# Fitting a helical minibinder to a Streptomyces tetratricopeptide repeat protein

A histidine stood out at one end of the site, where a helical strip of alanine, valine, isoleucine and leucine gave way to polar side chains. The target was a tetratricopeptide repeat protein from Streptomyces, possibly just one domain of it, and the binder was a 66-residue miniprotein. All structures and effects on binding here were computed, not measured.

Target sequence: METLRGAHDQLLARKDLRMAARVRVAIGAAHDHLGETDEAVRALREGAAALRDEEATHYEAQALVALADIQERAQGDPQEVRAHLERALEIYEAGGSPRAGELRERLTGGDDVTG

Starting binder: SEEAIDAAIRRYIRKLERAIRKFERLRSDADEDDEEAEEALDEIADELDRVFTRLATIIELKELLQ

Here is the predicted structure of the unmutated complex.
């Protein structure tokens, strides 16, 4: 019993780092719902970087899509937005995620891609 | 009301930011074999999970109302 509790506690601590990074992403989304765009972008950038550091790549991709969405609405740099979406697509394709299809359509269906 | 929903969202954001900072500081300062620090980190993790879930739920409610 005590050995299993010790292993469980270690798993929680490691999940907590990923959870903290996901919480930073959620904070960004919450700021966006309040119309606080600069805070949203900052929180999402920090959350995505933390998820990358933890090798939580599917969560990183979700954060990058959310970041791109916010930056598009805020008329941010289109090249930065595209870079975020291209990184997210790379992750989704590598993982075989069904979200790759939607993202590929978004990157090609809206405009002709020259790159 | 919508004003009450926004106020709750701001409260949850502050709670999460405080908890994350406390978690990160404690993890940075604690030795690997510090059992008291691990217990404190577990408590903060439970708080993060609970508040995160409530924040996600209330944002979904706000989207449905708009």
């Amino acid at each position: 019993m005590e050995t299993l509790r010790g292993a469980h506690d270690q798993l929680l601590a490691r999940k907590d780092l990923r959870m903290a990074a996901r919480v930073r992403v959620a904070i960004g989304a919450a700021h966006d719902h309040l119309g606080e765009t600069d805070e949203a972008v900052r929180a999402l950038r920090e959350g995505a970087a933390a998820l990358r550091d933890e090798e939580a790549t599917h969560y990183e991709a979700q954060a990058l899509v959310a970041l791109a969405d916010i930056q598009e609405r805020a008329q941010g740099d289109p090249q930065e937005v595209r870079a975020h979406l291209e990184r997210a697509l790379e992750i989704y394709e590598a993982g075989g995620s069904p979200r790759a299809g939607e993202l590929r359509e978004r990157l090609t269906g809206g405009d002709d891609v020259t790159g | 009301s919508e004003e009450a929903i926004d106020a709750a969202i701001r409260r949850y954001i502050r709670k999460l930011e405080r908890a994350i900072r406390k978690f990160e500081r404690l993890r940075s300062d604690a030795d690997e074999d510090d059992e008291e620090a691990e217990e404190a980190l577990d408590e903060i993790a439970d708080e993060l999970d609970r508040v995160f879930t409530r924040l996600a739920t209330i944002i979904e409610l706000k989207e449905l109302l708009q």

The binder's first helix laid I9, I13, L16, I20 and F23 along the target, from L34 back to D16, and its E24 paired with target R24. The second helix brought F52, L55 and I59 against target V23, A26 and A30, with K62 and E63 at target H33. Each trial made swaps in the parent, the best binder up to that point.

## Trial 1: I13->M

The I13->M binder was predicted to grip the target far less tightly. Isoleucine had rested against target A30 and H31, but methionine gave no reliable binding arrangement. The position may need a compact, branched side chain.

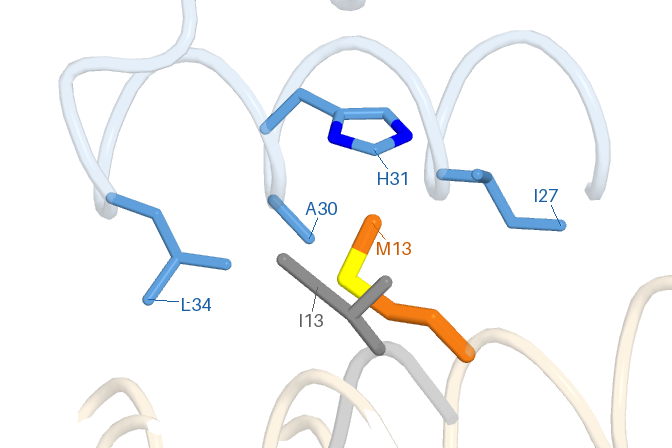
Binder I13->M near target I27, A30, H31 and L34, with the old side chain gray, the new one orange and target residues blue. Dashes in these pictures mark polar contacts in a single prediction; the text follows the consensus of the predictions, so the two can differ.

## Trial 2: D42->L and L55->S

This variant was expected to lose much of its affinity. Binder L42 only grazed target D16, while S55 gave up the leucine's contact with target A30. Losing that nonpolar cover was the likelier cause, though the swaps were not separated.

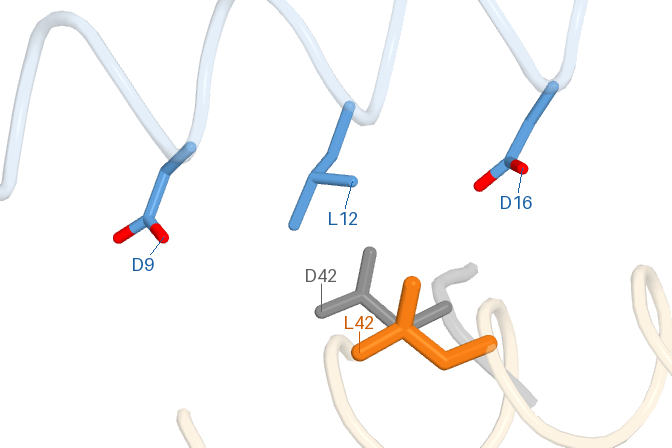
Binder D42->L near target D9, L12 and D16.

## Trial 3: I20->Q and L41->Y

The model suggested that these swaps left recognition about the same. Binder Q20 kept target V23 but lost R24. Y41, where leucine had made no steady contact, lay against target K15 and D16 and hydrogen-bonded to the K15 backbone. Gains and losses, here and elsewhere, may have cancelled, and the parent stayed.

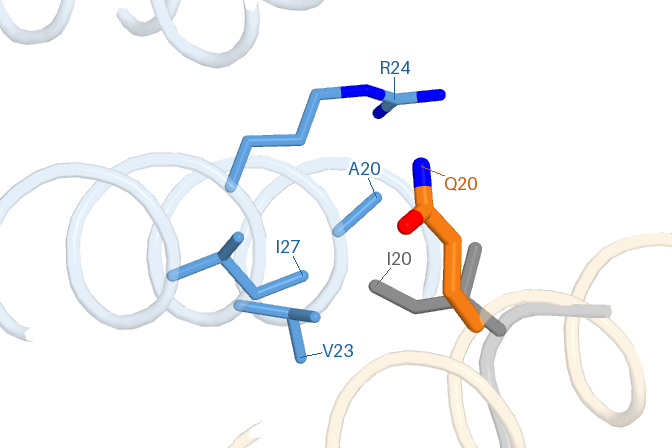
Binder I20->Q near target A20, V23, R24 and I27.

## Trial 4: I59->S and K62->T

These swaps largely spared predicted affinity and were not kept. Binder I59 had touched target A30 and H33, and K62 had hydrogen-bonded to the H33 backbone; neither replacement held a steady contact. New contacts, including binder L48 with target A20 and binder D49 with target M19, perhaps compensated.

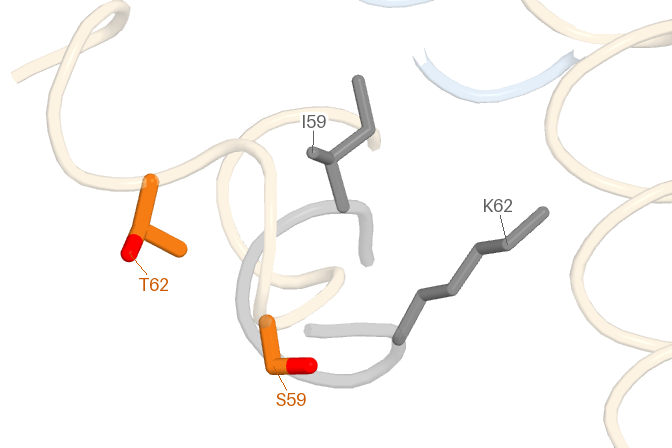
Binder I59->S and K62->T, with the old binder laid onto the new pose and no target residue close enough to draw.

## Trial 5: L41->K and I59->Y

With this pair, the modelled hold loosened sharply, and the binder could no longer be placed with confidence. Binder L41 had made no steady contact, whereas I59 had sat against target A30 and H33. Since serine had been tolerated at 59, tyrosine's bulk was a suspect, but the lysine could not be cleared.

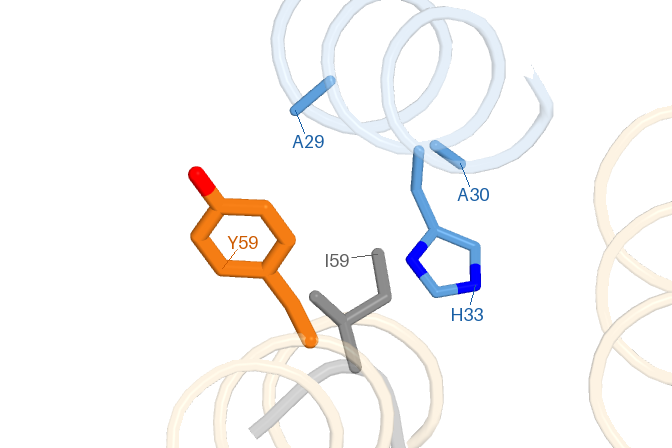
Binder I59->Y near target A29, A30 and H33.

## Trial 6: I9->R and R10->G

In short, the prediction was much worse. Both original binder residues had leaned on target L34, and the variant had no dependable pose. Arginine put charge at a nonpolar contact, while glycine removed a side chain and tends to weaken helices; either could have hurt.

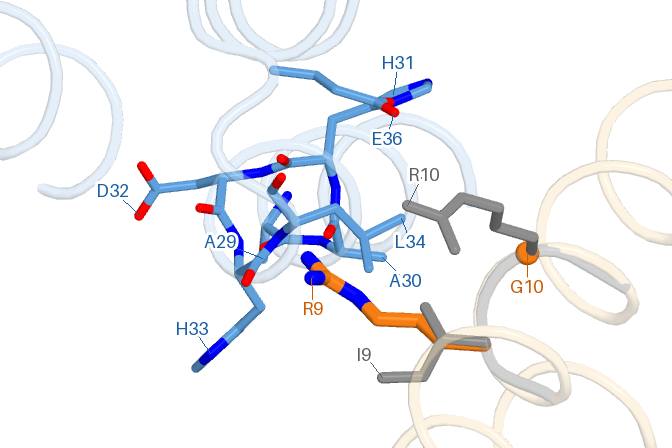
Binder I9->R and R10->G, laid onto the parent's pose, near target A30, H33, L34 and E36.

## Trial 7: I9->V and L48->Y

This form was predicted to grip far less tightly. Binder V9 still reached target L34, and Y48 pressed against target V23, which leucine had only brushed. The contacts did not explain the drop.

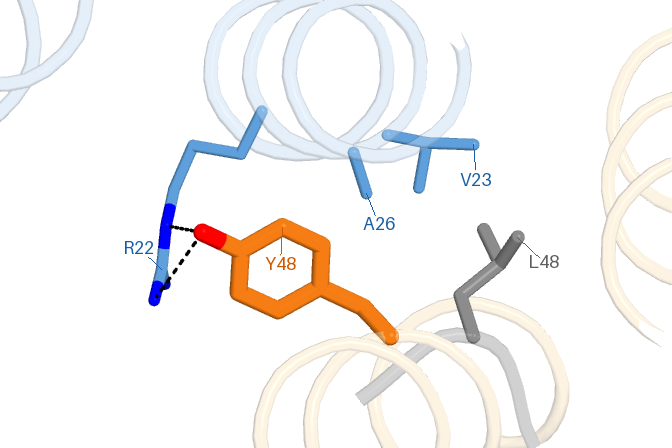
Binder L48->Y near target R22, V23 and A26, with the old binder laid onto the new pose.

## Trial 8: R10->N and L16->K

A large loss of affinity was expected for this variant, which found no trustworthy pose. Binder R10 had touched target L34, and L16 had covered target V23 and I27. Burying lysine's charge there was plausibly costly, although the asparagine may have contributed.

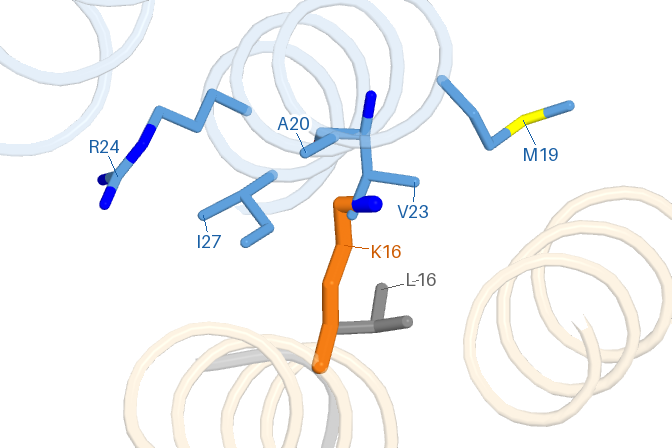
Binder L16->K, laid onto the parent's pose, near target A20, V23, R24 and I27.

## Trial 9: I9->M and R27->N

The model suggested that this pair enhanced recognition, and it became the parent. Binder M9 kept target L34 and also reached A30, while N27 retained only a trace of arginine's contact with target L17. Methionine's longer nonpolar reach offered an explanation, but neither swap was tested alone.

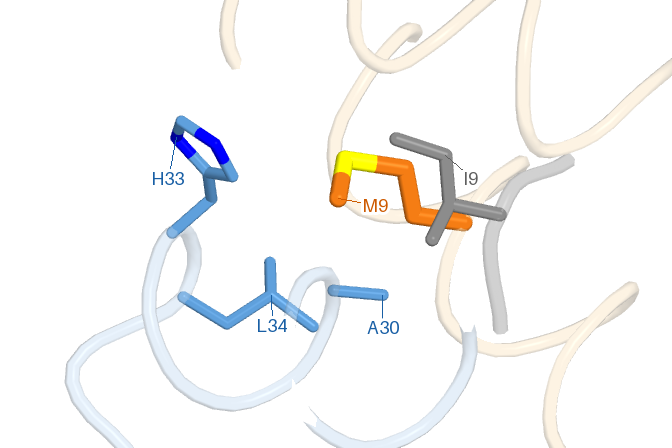
Binder I9->M near target A30, H33 and L34.

## Trial 10: F52->R

This swap boosted predicted affinity and was carried forward. Like phenylalanine, binder R52 lay against target V23 and A26, presumably through its aliphatic stem, and binder F23 gained target A20. The new charge sat close to target R22, which would ordinarily repel it, so the contacts explained the gain only in part.

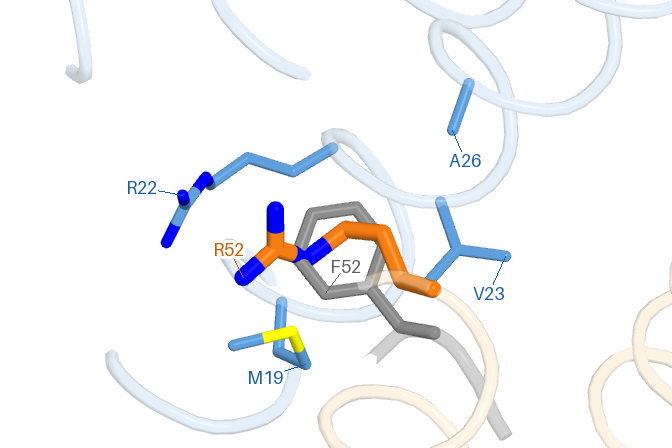
Binder F52->R near target M19, R22, V23 and A26.

## Trial 11: I13->F

With I13->F, the computed hold loosened greatly. Isoleucine's fit against target A30 and H31 gave way to an uncertain pose. As with methionine, being hydrophobic was not enough, which suggested that shape mattered here.

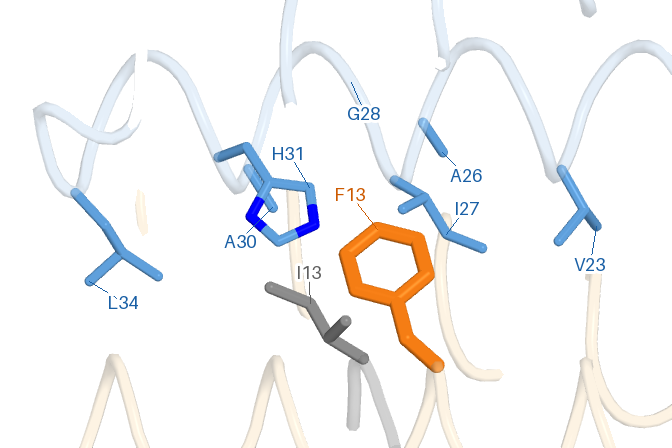
Binder I13->F, laid onto the parent's pose, near target I27, A30, H31 and L34.

## Trial 12: M9->I and L41->M

In a word, the prediction was neutral, and the parent stayed. Binder I9 kept target L34 but lost A30, and M41 skimmed target D16 as leucine had. Binder K62 traded packing against target H33 for a backbone hydrogen bond. This cast doubt on crediting M9 alone for the earlier gain.

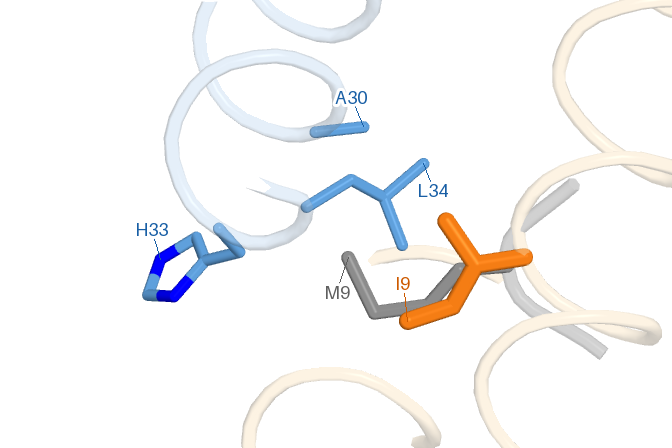
Binder M9->I near target A30, H33 and L34.

## Trial 13: I20->F and R52->Y

This form was predicted to grip much less tightly. Binder F20 touched target A20 and R24, and Y52 touched target A26, but both lost target V23. Binder F23 also let go of target L17 and A20. Together, the rings may have disturbed the fit around the valine.

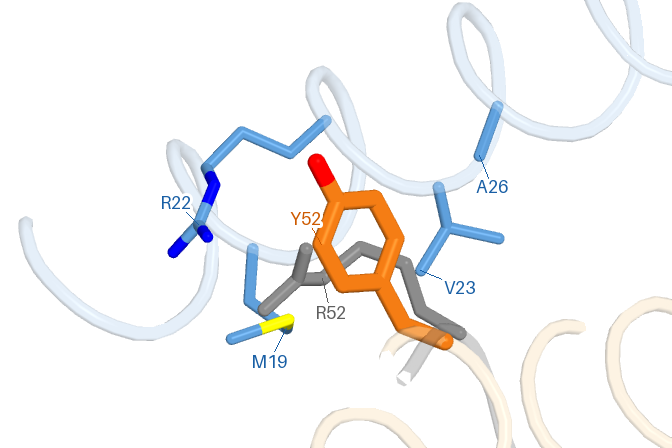
Binder R52->Y near target M19, R22, V23 and A26.

## Trial 14: I13->A and L55->N

The variant was expected to lose affinity heavily, and its placement was unreliable. Binder I13 and L55 had approached target A30 from separate helices. Shrinking one and making the other polar probably left that patch poorly covered.

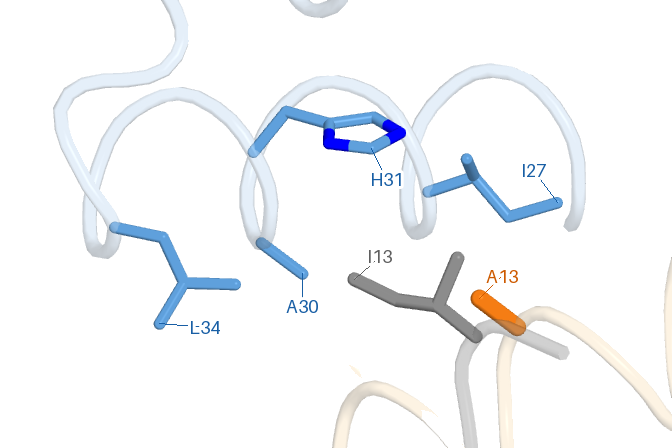
Binder I13->A, laid onto the parent's pose, near target I27, A30, H31 and L34.

## Trial 15: L16->V and E17->Y

The model suggested that these swaps badly hindered recognition. Binder V16 still met target V23 and I27. Y17 lay against target I27 and hydrogen-bonded to H31, both of which glutamate had only grazed. However, binder L55 lost target A30, so the new contacts may have come at the expense of the overall seating.

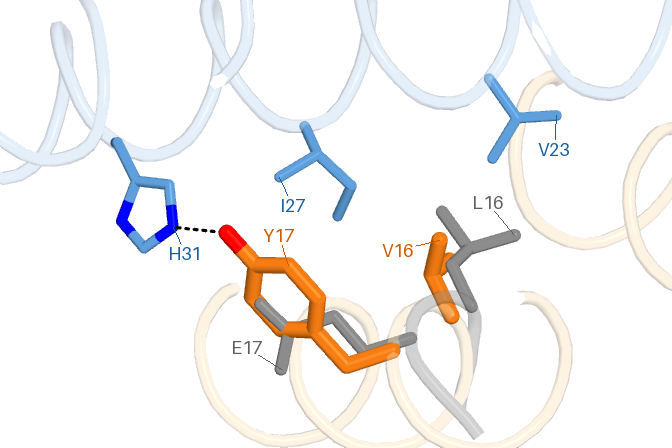
Binder L16->V and E17->Y near target V23, I27 and H31.

## Trial 16: N27->R and L48->M

This pair raised predicted affinity and became the parent. Restoring binder R27 recovered a firm contact with target L17, while M48 covered target A20 and V23 as leucine had in the parent. The recovered contact or methionine's flexibility could have helped; the trial did not distinguish them.

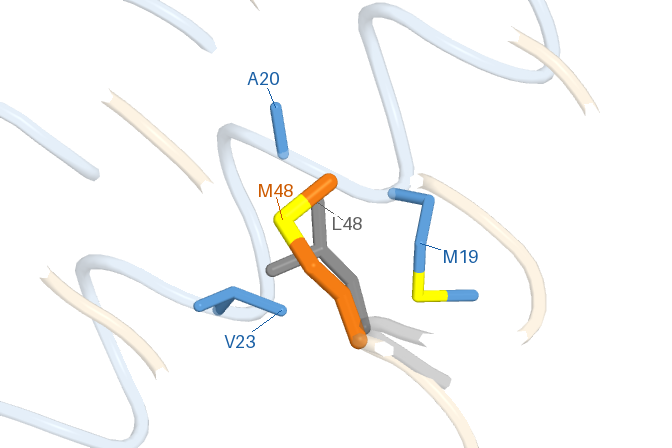
Binder L48->M near target M19, A20 and V23.

## Trial 17: I20->L

With I20->L, the modelled hold was essentially unchanged, so isoleucine stayed. Binder L20 kept target V23 and R24 and added A20. Either aliphatic shape apparently suited this spot.

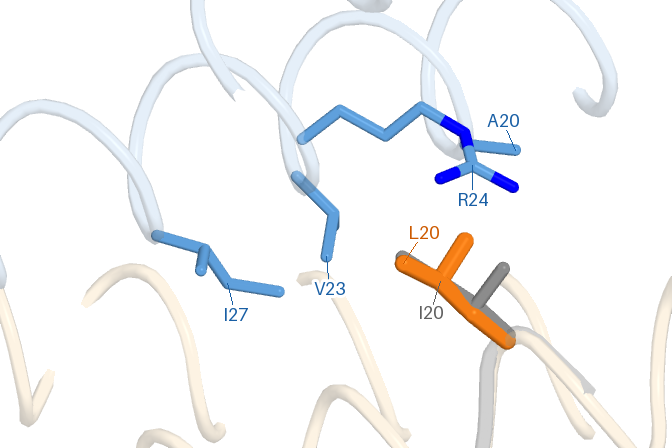
Binder I20->L near target A20, V23, R24 and I27.

## Trial 18: M48->F

The prediction for this swap was worse. Binder F48 kept methionine's contacts with target A20 and V23 and added M19, so lost contacts were not the explanation. Together with the earlier tyrosine variant, it suggested that a rigid ring fitted poorly here.

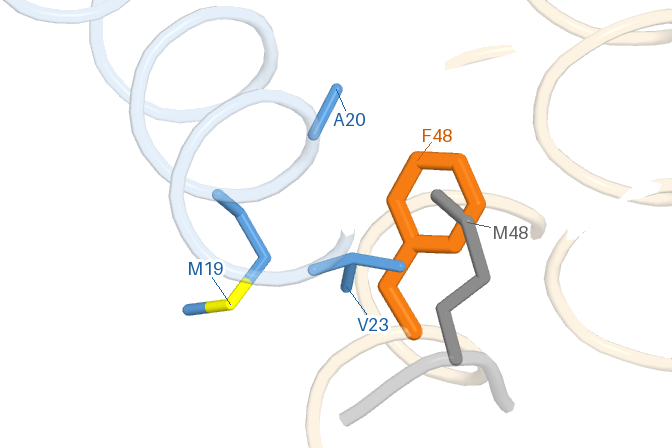
Binder M48->F near target M19, A20 and V23.

## Trial 19: E17->D and D42->E

This form was predicted to grip about as tightly as the parent and was not kept. Binder D17 brushed target I27 and lost glutamate's faint touch on H31. Binder E42 exchanged aspartate's like-charge approach to target D16 for a salt bridge with K15. Such an exposed pairing may be worth little in water.

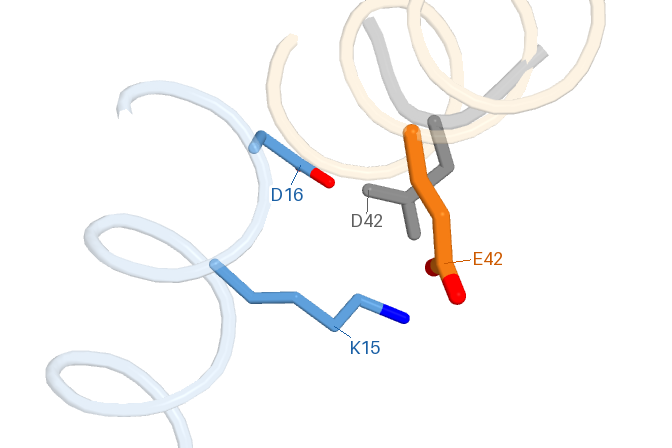
Binder D42->E near target K15 and D16.

## The final binder

The best design came from trial 16 and was predicted to bind far better than the start, with a confidently modelled interface. It carried I9->M, L48->M and F52->R, with R27 restored.

Final binder: SEEAIDAAMRRYIRKLERAIRKFERLRSDADEDDEEAEEALDEIADEMDRVRTRLATIIELKELLQ

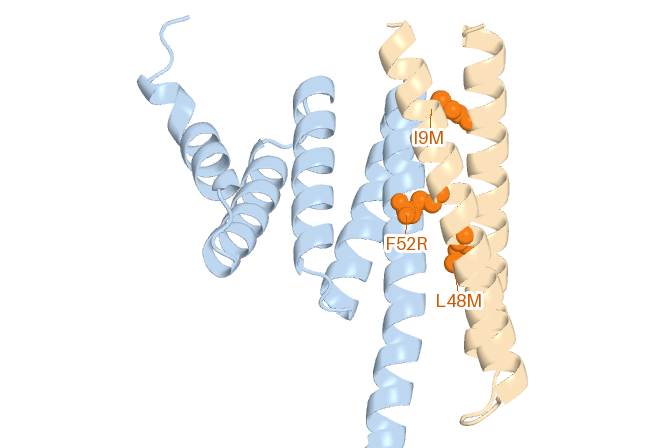
The final complex, with the target pale blue, the binder pale orange and side chains that differ from the start as orange spheres.

## What this target wants

The predictions favored close nonpolar cover of target V23, I27, A30 and L34. On the binder, that meant isoleucine at 13 and leucine at 16 and 55, although the leucines were only changed in paired swaps. Position 20 took isoleucine or leucine, and position 9 methionine or isoleucine. Beside target V23, long flexible side chains did best: methionine at binder 48 and arginine at 52, the latter despite nearby target R22.

The best design also kept binder R10 at target L34 and E36, F23 and R27 at target L17, and E24 paired with target R24. Binder 59 and 62, by target H33, tolerated small polar residues together, and new polar contacts with target K15 came with no net gain.

The predictions argued against replacing binder I13 or putting a ring at 48. Less certainly, because those swaps came in pairs, they disfavored charge at 9 or 16, polar residues at 55, and rings at 17, 20 or 59. Extra contacts alone were a poor guide to predicted affinity.